The target was the flagellar FliJ protein from a Gammaproteobacteria bacterium.

Target sequence: MNTSDRFKPVLKVAENREASAARKFGKSRKQQHEEEAKLKDLRNYHAEYLARFNQSASVGISASQLREYQAFIKKLETAIYEQEEVVRQSQQNTSEHKQKWTQKHIRTQSMDKAMGRIVATEQKQRDVQEQKMSDEIAQRISRSTH

Starting minibinder sequence: MSEEKVKKLVSSLYEEVEENGKVDADAIRKRLKSYTVSELMEIALLLMTDPSSGVSPSERRQLISIIKSAAKEKMKEAAQ

Structure prediction before any mutation:
């Protein structure tokens, strides 16, 4: 069993760990994008609702209607504040998974290079041995012919 | 007050979309006619903030659009 055969399972484990980390990173990015979309929707809704409030106020509204508008504006602002925190947490989570994937990628790349050197050395050794055997066979044939 | 009513409707909308495999705007608009502007606004907010949505992001956006449109229509009718 040559050196490259013993190294292959270690390289495969590194490759599998990198693939797993890549999937976790991708999943975290998808979740982050979904949370960012929710925040964008909330901010748009808040802007739309304020526009409707200003229009209604300009033509006159009751004190009861005013209180209702203001209460819902507060609900929207609270929802935005909370969603901003959710987005920040999802961004941090994505960054952490990206760092983990990057570490695994660098390790796999290093092991790929090491494997390449091992394989190249083994091929060179086989080439040298094959040339030696061919020379020896040719010498034996030359001596044994009459 | 009508928080439970709003939650029930949102759950029902998720179920309808799942059963149909799509968002049926006309059927949903018909169901929304009995809701006040205030209730429709609460429904839209709940859809925007629900962490465990029973529908795809695309379906969620379609539902929000339909509900906002229904609320806008009711506000126009009240202003006339």
């Amino acid at each position: 069993m040559n050196t490259s055969d013993r190294f292959k399972p270690v390289l495969k484990v590194a490759e599998n760990r990198e693939a797993s980390a890549a999937r976790k990173f991708g999943k975290s990015r998808k979740q982050q994008h979904e949370e960012e979309a929710k925040l964008k929707d909330l901010r748009n809704y808040h802007a739309e609702y304020l526009a409707r409030f200003n229009q209604s106020a300009s033509v006159g509204i009751s004190a009861s209607q005013l209180r209702e508008y203001q209460a819902f504006i507060k609900k929207l602002e609270t929802a935005i504040y909370e969603q901003e925190e959710v987005v920040r947490q999802s961004q941090q989570n994505t960054s952490e998974h990206k760092q983990k994937w990057t570490q695994k990628h660098i390790r796999t790349q290093s092991m790929d290079k090491a494997m390449g050197r091992i394989v190249a050395t083994e091929q060179k050794q086989r080439d040298v041995q094959e040339q030696k055997m061919s020379d020896e066979i040719a010498q034996r044939i030359s001596r044994s012919t009459h | 007050m009508s928080e439970e009513k709003v939650k029930k409707l949102v759950s029902s909308l998720y179920e309808e979309v799942e059963e149909n495999g799509k968002v049926d705007a006309d059927a949903i608009r018909k169901r929304l006619k009995s809701y006040t502007v205030s209730e429709l606004m609460e429904i839209a907010l709940l859809l925007m903030t629900d962490p465990s949505s029973g529908v795809s992001p695309s379906e969620r956006r379609q539902l929000i659009s339909i509900i906002k449109s229904a609320a806008k229509e009711k506000m126009k009718e009240a202003a006339q």

All structures and effects described here came from computation, and none was measured in the lab.

The first mutant combined E42K and R60H, and it ranked lower than the starting design. On binder helix 3, E42 had rested against target F72 and formed a salt bridge with target K75, while R60 on helix 4 had paired with target D41. The mutant could not be placed reliably on the target, so its contacts were unknown. A lysine would probably repel K75, and a mostly neutral histidine would be a poor partner for D41, but the two effects were not separated.

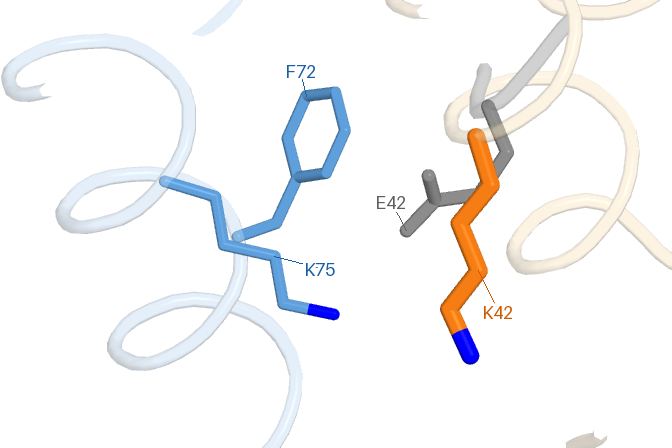
Binder E42K beside target F72 and K75, with the old side chain in gray, the new one in orange and the target residues in blue. Here and below, any dashes link polar atoms that lie close in one sampled model; only those that persist from model to model count as bonds in the text.

M41W, L45W and K68I, also made on the starting design, were predicted to be strongly deleterious. Binder M41 had lain against target Y49 and F72, with a backbone hydrogen bond to Y45. Binder L45 had also touched F72, and binder K68 had run along target Y45 to pair with E48. No dependable model of the new complex emerged. The tryptophans may have been too bulky for this aromatic surface, and isoleucine could not have kept the salt bridge.

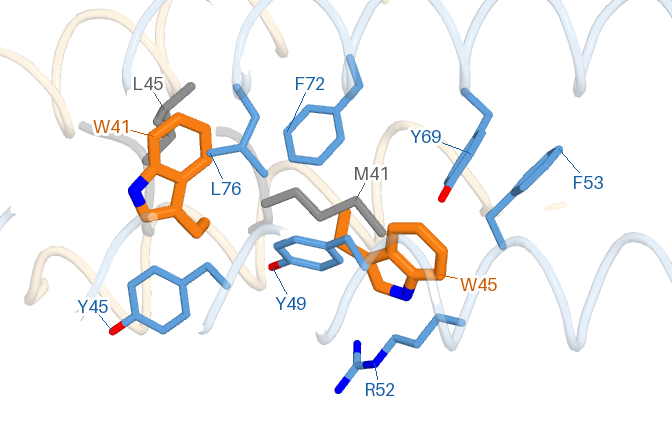
Binder M41W and L45W among target residues including Y45, Y49, F72 and L76.

P57F, on binder helix 4, was predicted to stabilize the complex. The proline had only grazed target E34, whereas the phenylalanine lay across E34, A37 and K38. Alanine and the carbon stems of glutamate and lysine can offer a ring a nonpolar surface even on a charged helix, which probably contributed here. Binder R61 also gained a salt bridge with target D41. This mutant became the best design so far.

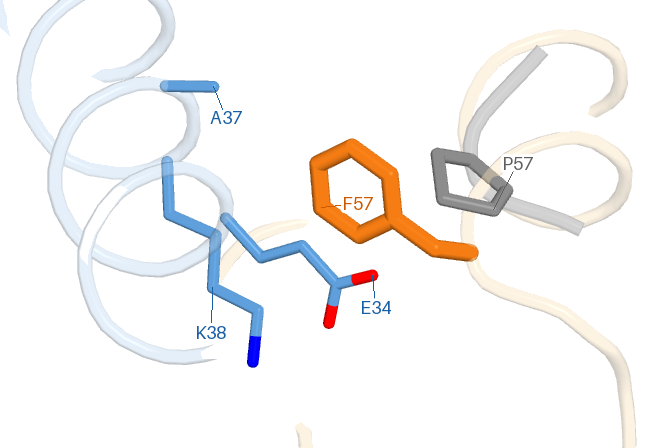
Binder P57F with target E34, A37 and K38.

With F57 in place, L45I ranked far lower. The binder's isoleucine still touched target F72 and also reached L76, but the backbone hydrogen bond from binder M41 to target Y45 disappeared. Isoleucine branches closer to the backbone than leucine, so it may have shifted how helix 3 sat on the target. Matching size and hydrophobicity was not enough, and L45 stayed.

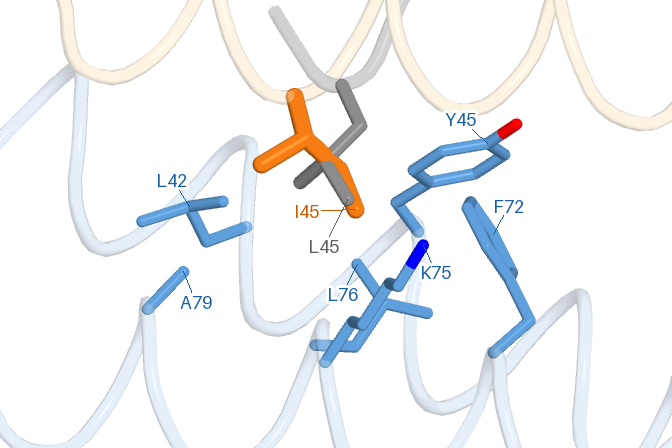
Binder L45I with nearby target residues including Y45, F72 and L76.

The combination of S12A, E42D and M75A was predicted to be neutral and was not carried forward. Position 12, on binder helix 1, had no lasting target contact with either side chain. Binder D42 kept the salt bridge to target K75 but no longer leaned on F72, and trimming M75 on helix 4 removed its contact with target R52. Unless the effects offset one another, those packing contacts mattered little.

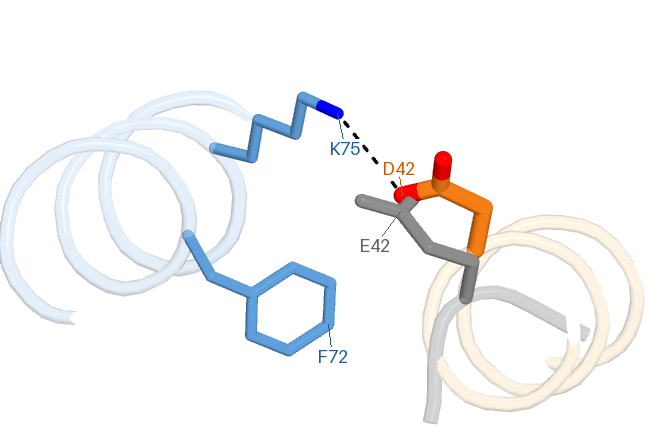
Binder E42D next to target F72 and K75.

T49H, on helix 3, ranked about level with the best design so far. The binder's threonine had touched target L42, and histidine kept that contact while extending to A79. There seemed to be room for a larger residue, but filling it brought no predicted benefit, so T49 was retained.

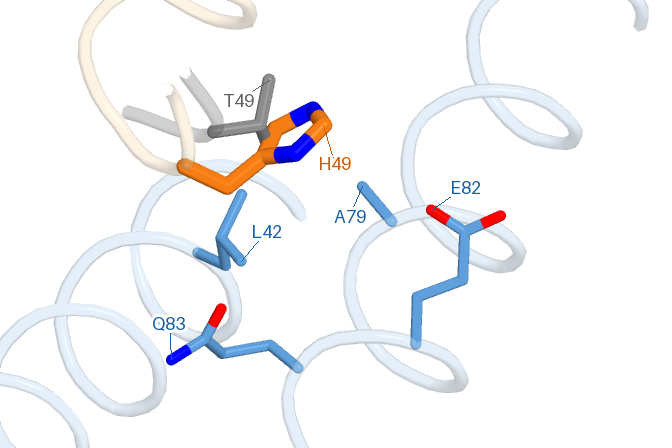
Binder T49H with target L42, A79, E82 and Q83.

Together, M48I and T49F were expected to hurt badly. M48 on binder helix 3 had nestled against target L42 and Y45, whereas isoleucine met K38, D41 and L42 and lost Y45. Binder F49 touched target L42 and A79, as histidine had. Elsewhere, binder S38 gained a hydrogen bond to target E68, and binder K72 settled against target R52. Since a ring at 49 had been tolerated, losing methionine's reach to Y45 was the likelier cause, although M48I was never tested alone. Both replacements were dropped.

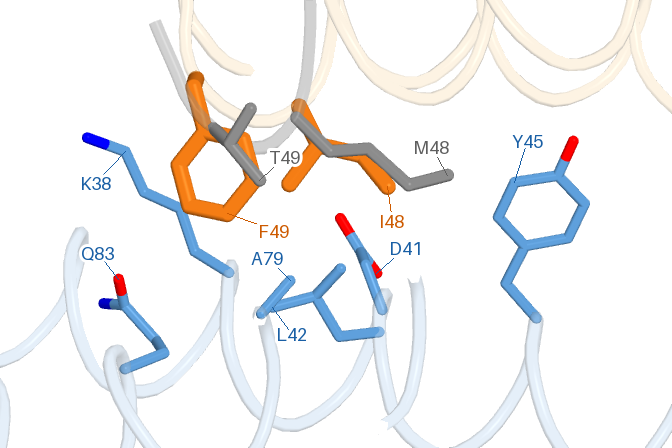
Binder M48I and T49F with target residues including K38, D41, L42, Y45 and A79.

L45D was predicted to destabilize the complex severely. The binder's leucine had sat against target F72, and with aspartate there the binder had no trustworthy placement. Burying a carboxylate beside an aromatic ring costs it its water without supplying a charged partner, which was a plausible reason. Taken with L45I, this suggested that the site needed both leucine's nonpolar character and its shape.

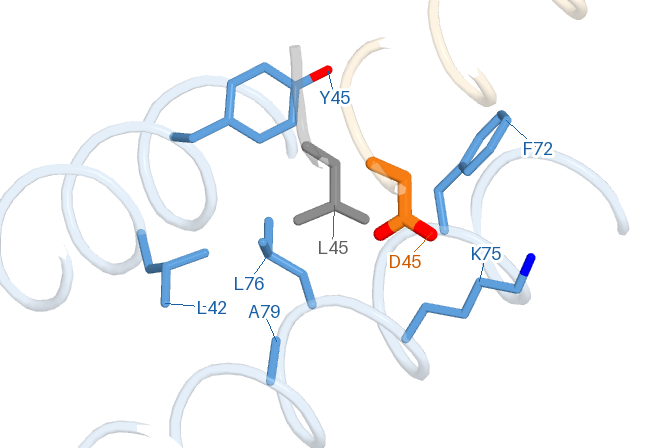
Binder L45D with surrounding target residues including F72, K75 and L76.

The next mutant carried F57Y and R61S and ranked lower than the best design so far. Where binder F57 had covered target E34, A37 and K38, tyrosine held only A37. Serine at 61 gave up the salt bridge to target D41, though binder R60 resumed pairing with that residue. Either the reduced ring contact or the missing arginine could have been responsible, and neither replacement was kept.

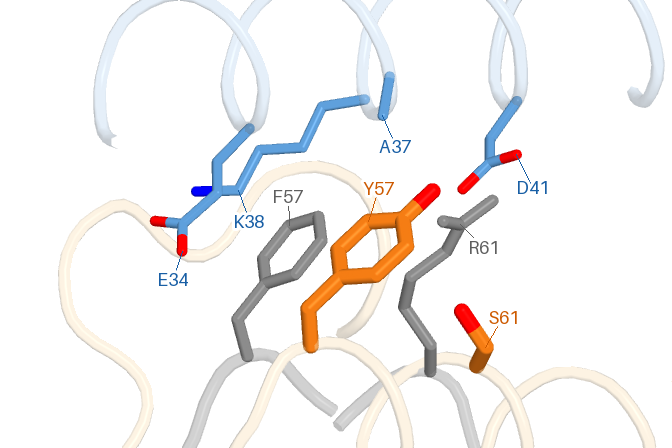
Binder F57Y and R61S with target E34, A37, K38 and D41.

For E42L, M48F and R61W, the predicted effect was strongly deleterious. These replacements removed the charges with which binder E42 and R61 had paired with target K75 and D41. They also put a rigid ring where the flexible M48 had fitted against target L42 and Y45. The modelled complex was too uncertain to show new contacts, so the blame could not be assigned to any one change.

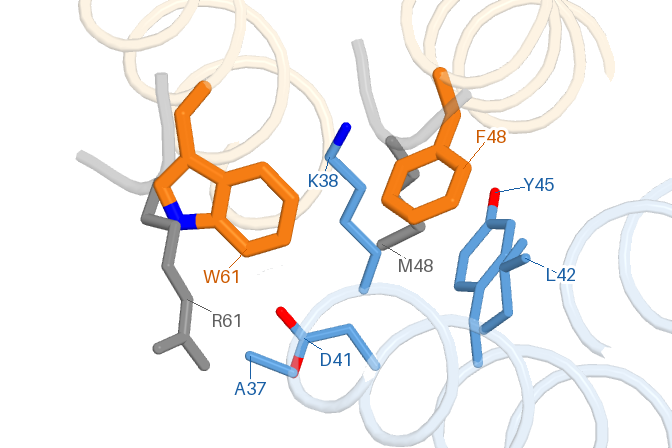
Binder M48F and R61W with target A37, K38, D41, L42 and Y45.

A mutant with D50Y, R60E and R61Y ranked far lower. D50, in a binder loop, had only brushed target K38, and binder R60 had sat close to that same positive charge. Neither Y50 nor E60 made a persistent contact, so reversing the charge at 60 produced no new ion pair. Binder Y61 hydrogen-bonded to the backbone of target A37 and leaned on D41, and binder K72 came to rest on target R52. These additions apparently could not make up for losing the salt bridge from R61 to D41, though the other replacements may have shared in the cost.

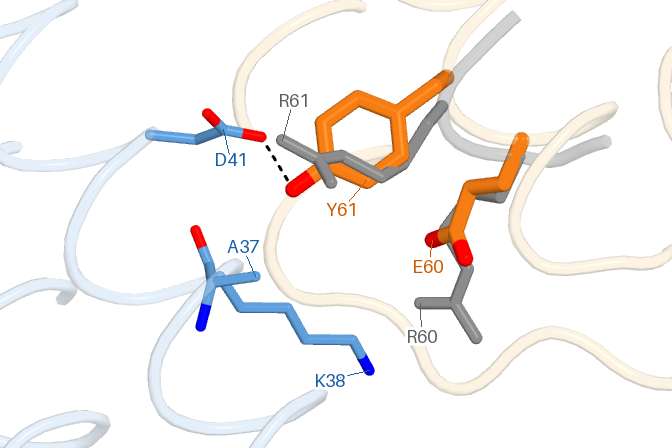
Binder R61Y and R60E near target A37, K38 and D41.

E42A, L45F and R61K were expected to hurt a great deal. Binder E42 and L45 had both contacted target F72, with E42 also bridging to K75, and binder R61 had paired with target D41. The mutant found no well-defined position on the target. Lysine at least preserved the charge at 61, so suspicion fell more on the missing acid at 42 and the larger residue at 45, without proof for either.

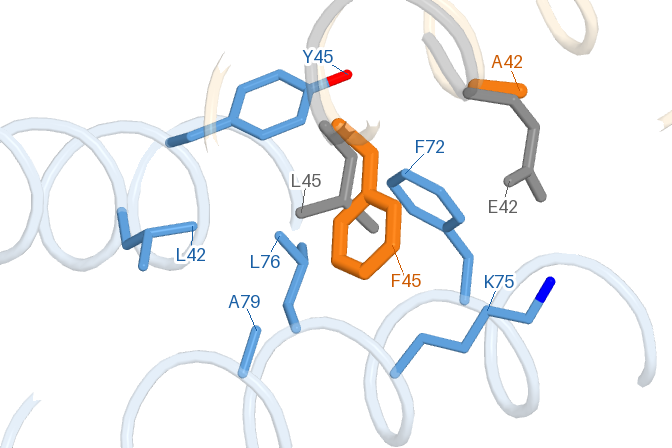
Binder L45F and E42A with target residues including F72, K75 and L76.

On its own, F57H was predicted to be deleterious. Like tyrosine, the binder's histidine touched only target A37, giving up the phenylalanine's contacts with E34 and K38. Both of the more polar rings thus covered less of the patch, which suggested that it suited a fully nonpolar one. F57 remained.

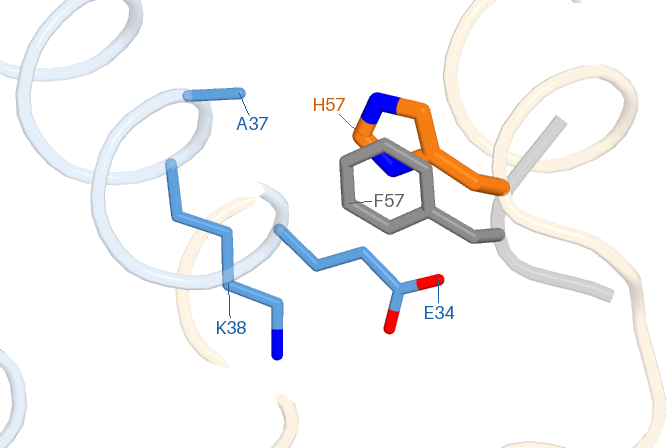
Binder F57H beside target E34, A37 and K38.

E42Q ranked lower than the best design so far. The binder's glutamine stayed against target F72 but lost the salt bridge to K75, and a new hydrogen bond from binder S38 to target E68 did not compensate. The earlier mutant containing E42D had done the reverse, keeping the charge and losing the packing, with no change in rank. Charge therefore appeared to be the more important feature at 42, in line with the lower ranks of the mutants carrying lysine, leucine or alanine there.

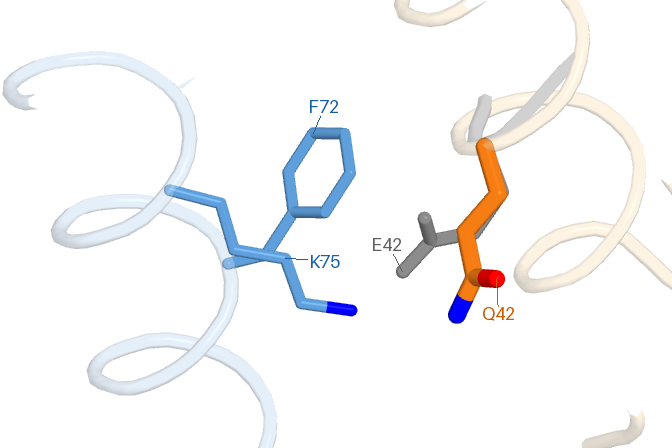
Binder E42Q with target F72 and K75.

V37F, M41I and M75A, added to the P57F design, were predicted to be beneficial. V37 on binder helix 3 had made no consistent contact, but phenylalanine reached target Y49 and R52. Binder I41 preserved methionine's packing with target Y49 and F72 and the backbone hydrogen bond to Y45, while binder A75 only skimmed R52. The new ring was the most plausible source of the gain, since both tyrosine and arginine offer flat surfaces to an aromatic group, but it was not tested separately. All three replacements went into the best design so far.

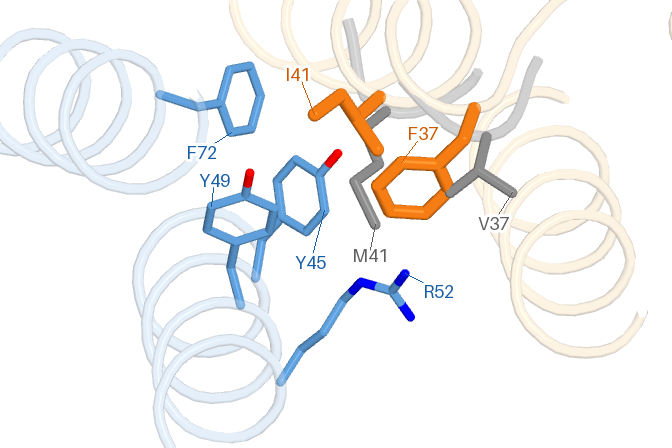
Binder M41I and V37F with target Y45, Y49, R52 and F72.

On that background, K68R and K72R in helix 4 ranked higher. Binder R68 kept the lysine's contact with target Y45 and its salt bridge to E48, and it added a hydrogen bond to N44. Binder K72 had lacked a regular partner, whereas R72 also paired with E48. In addition, binder M48 picked up a contact with target D41. Arginine's longer reach and broader set of hydrogen-bond donors probably suited this polar patch, and the replacements were carried forward as a pair.

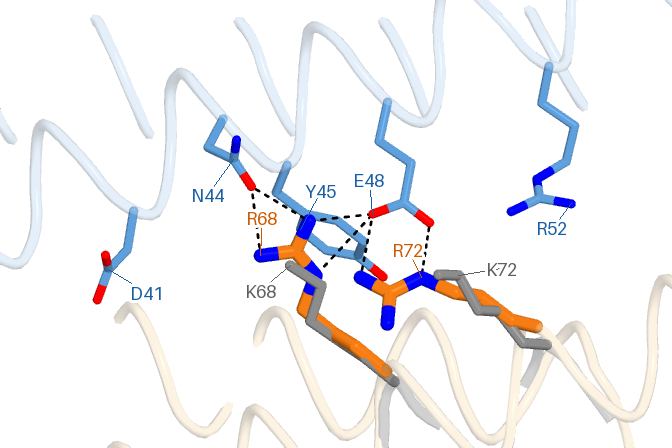
Binder K68R and K72R with target D41, N44, Y45, E48 and R52.

S11R, T49V and I67V left the ranking essentially unchanged and were not adopted. Binder positions 11, on helix 1, and 67, on helix 4, had no sustained contact with the target before or after. At binder position 49, valine only brushed target L42 and A79, just as threonine did in this background. A neutral prediction fitted replacements outside the interface or at its edge.

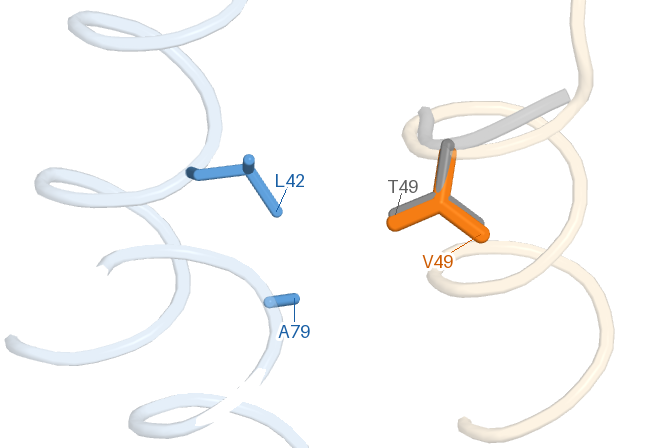
Binder T49V near target L42 and A79.

The best design overall carried V37F, M41I, P57F, K68R, K72R and M75A. It ranked far higher than the start, and its interface was predicted with confidence.

Final sequence: MSEEKVKKLVSSLYEEVEENGKVDADAIRKRLKSYTFSELIEIALLLMTDPSSGVSFSERRQLISIIRSAAREKAKEAAQ

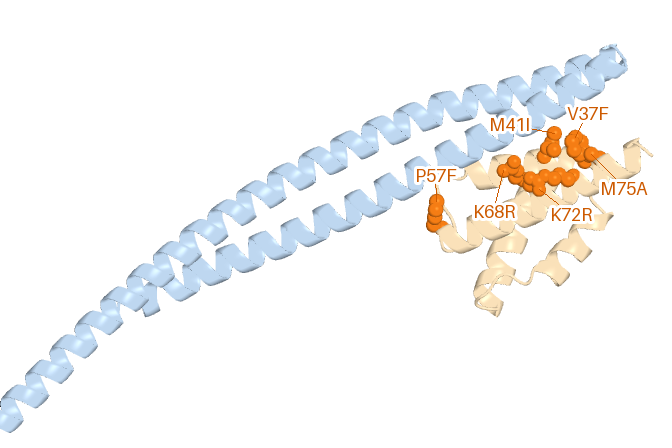
The whole final complex, with the target in pale blue, the binder in pale orange and the side chains that differ from the start as orange spheres.

The predictions favored a binder whose helix 3 laid well-fitted nonpolar side chains over target L42, Y45, Y49 and F72. That meant leucine at 45 against F72, methionine at 48 reaching L42 and Y45, and isoleucine or methionine at 41 with its backbone hydrogen bond to Y45 intact. Binder A44, which was never varied, also sat against Y45. Phenylalanines extended the interface in both directions, with binder F57 over target E34, A37 and K38 and binder F37 against Y49 and R52, although only F57 was tested alone.

Around that core, the predictions favored complementary charges: an acid at binder 42 for target K75, arginine at 61 for D41, and arginines at 68 and 72 for E48. They disfavored isoleucine or aspartate at 45, histidine at 57 and loss of the charge at 42. On the weaker evidence of combined replacements, they also disfavored large rings at 45, tyrosine at 57, and replacing M48 or R61. Additional contacts were not enough in themselves, since mutants that gained some while losing a contact with target Y45 or the salt bridge to K75 still ranked lower.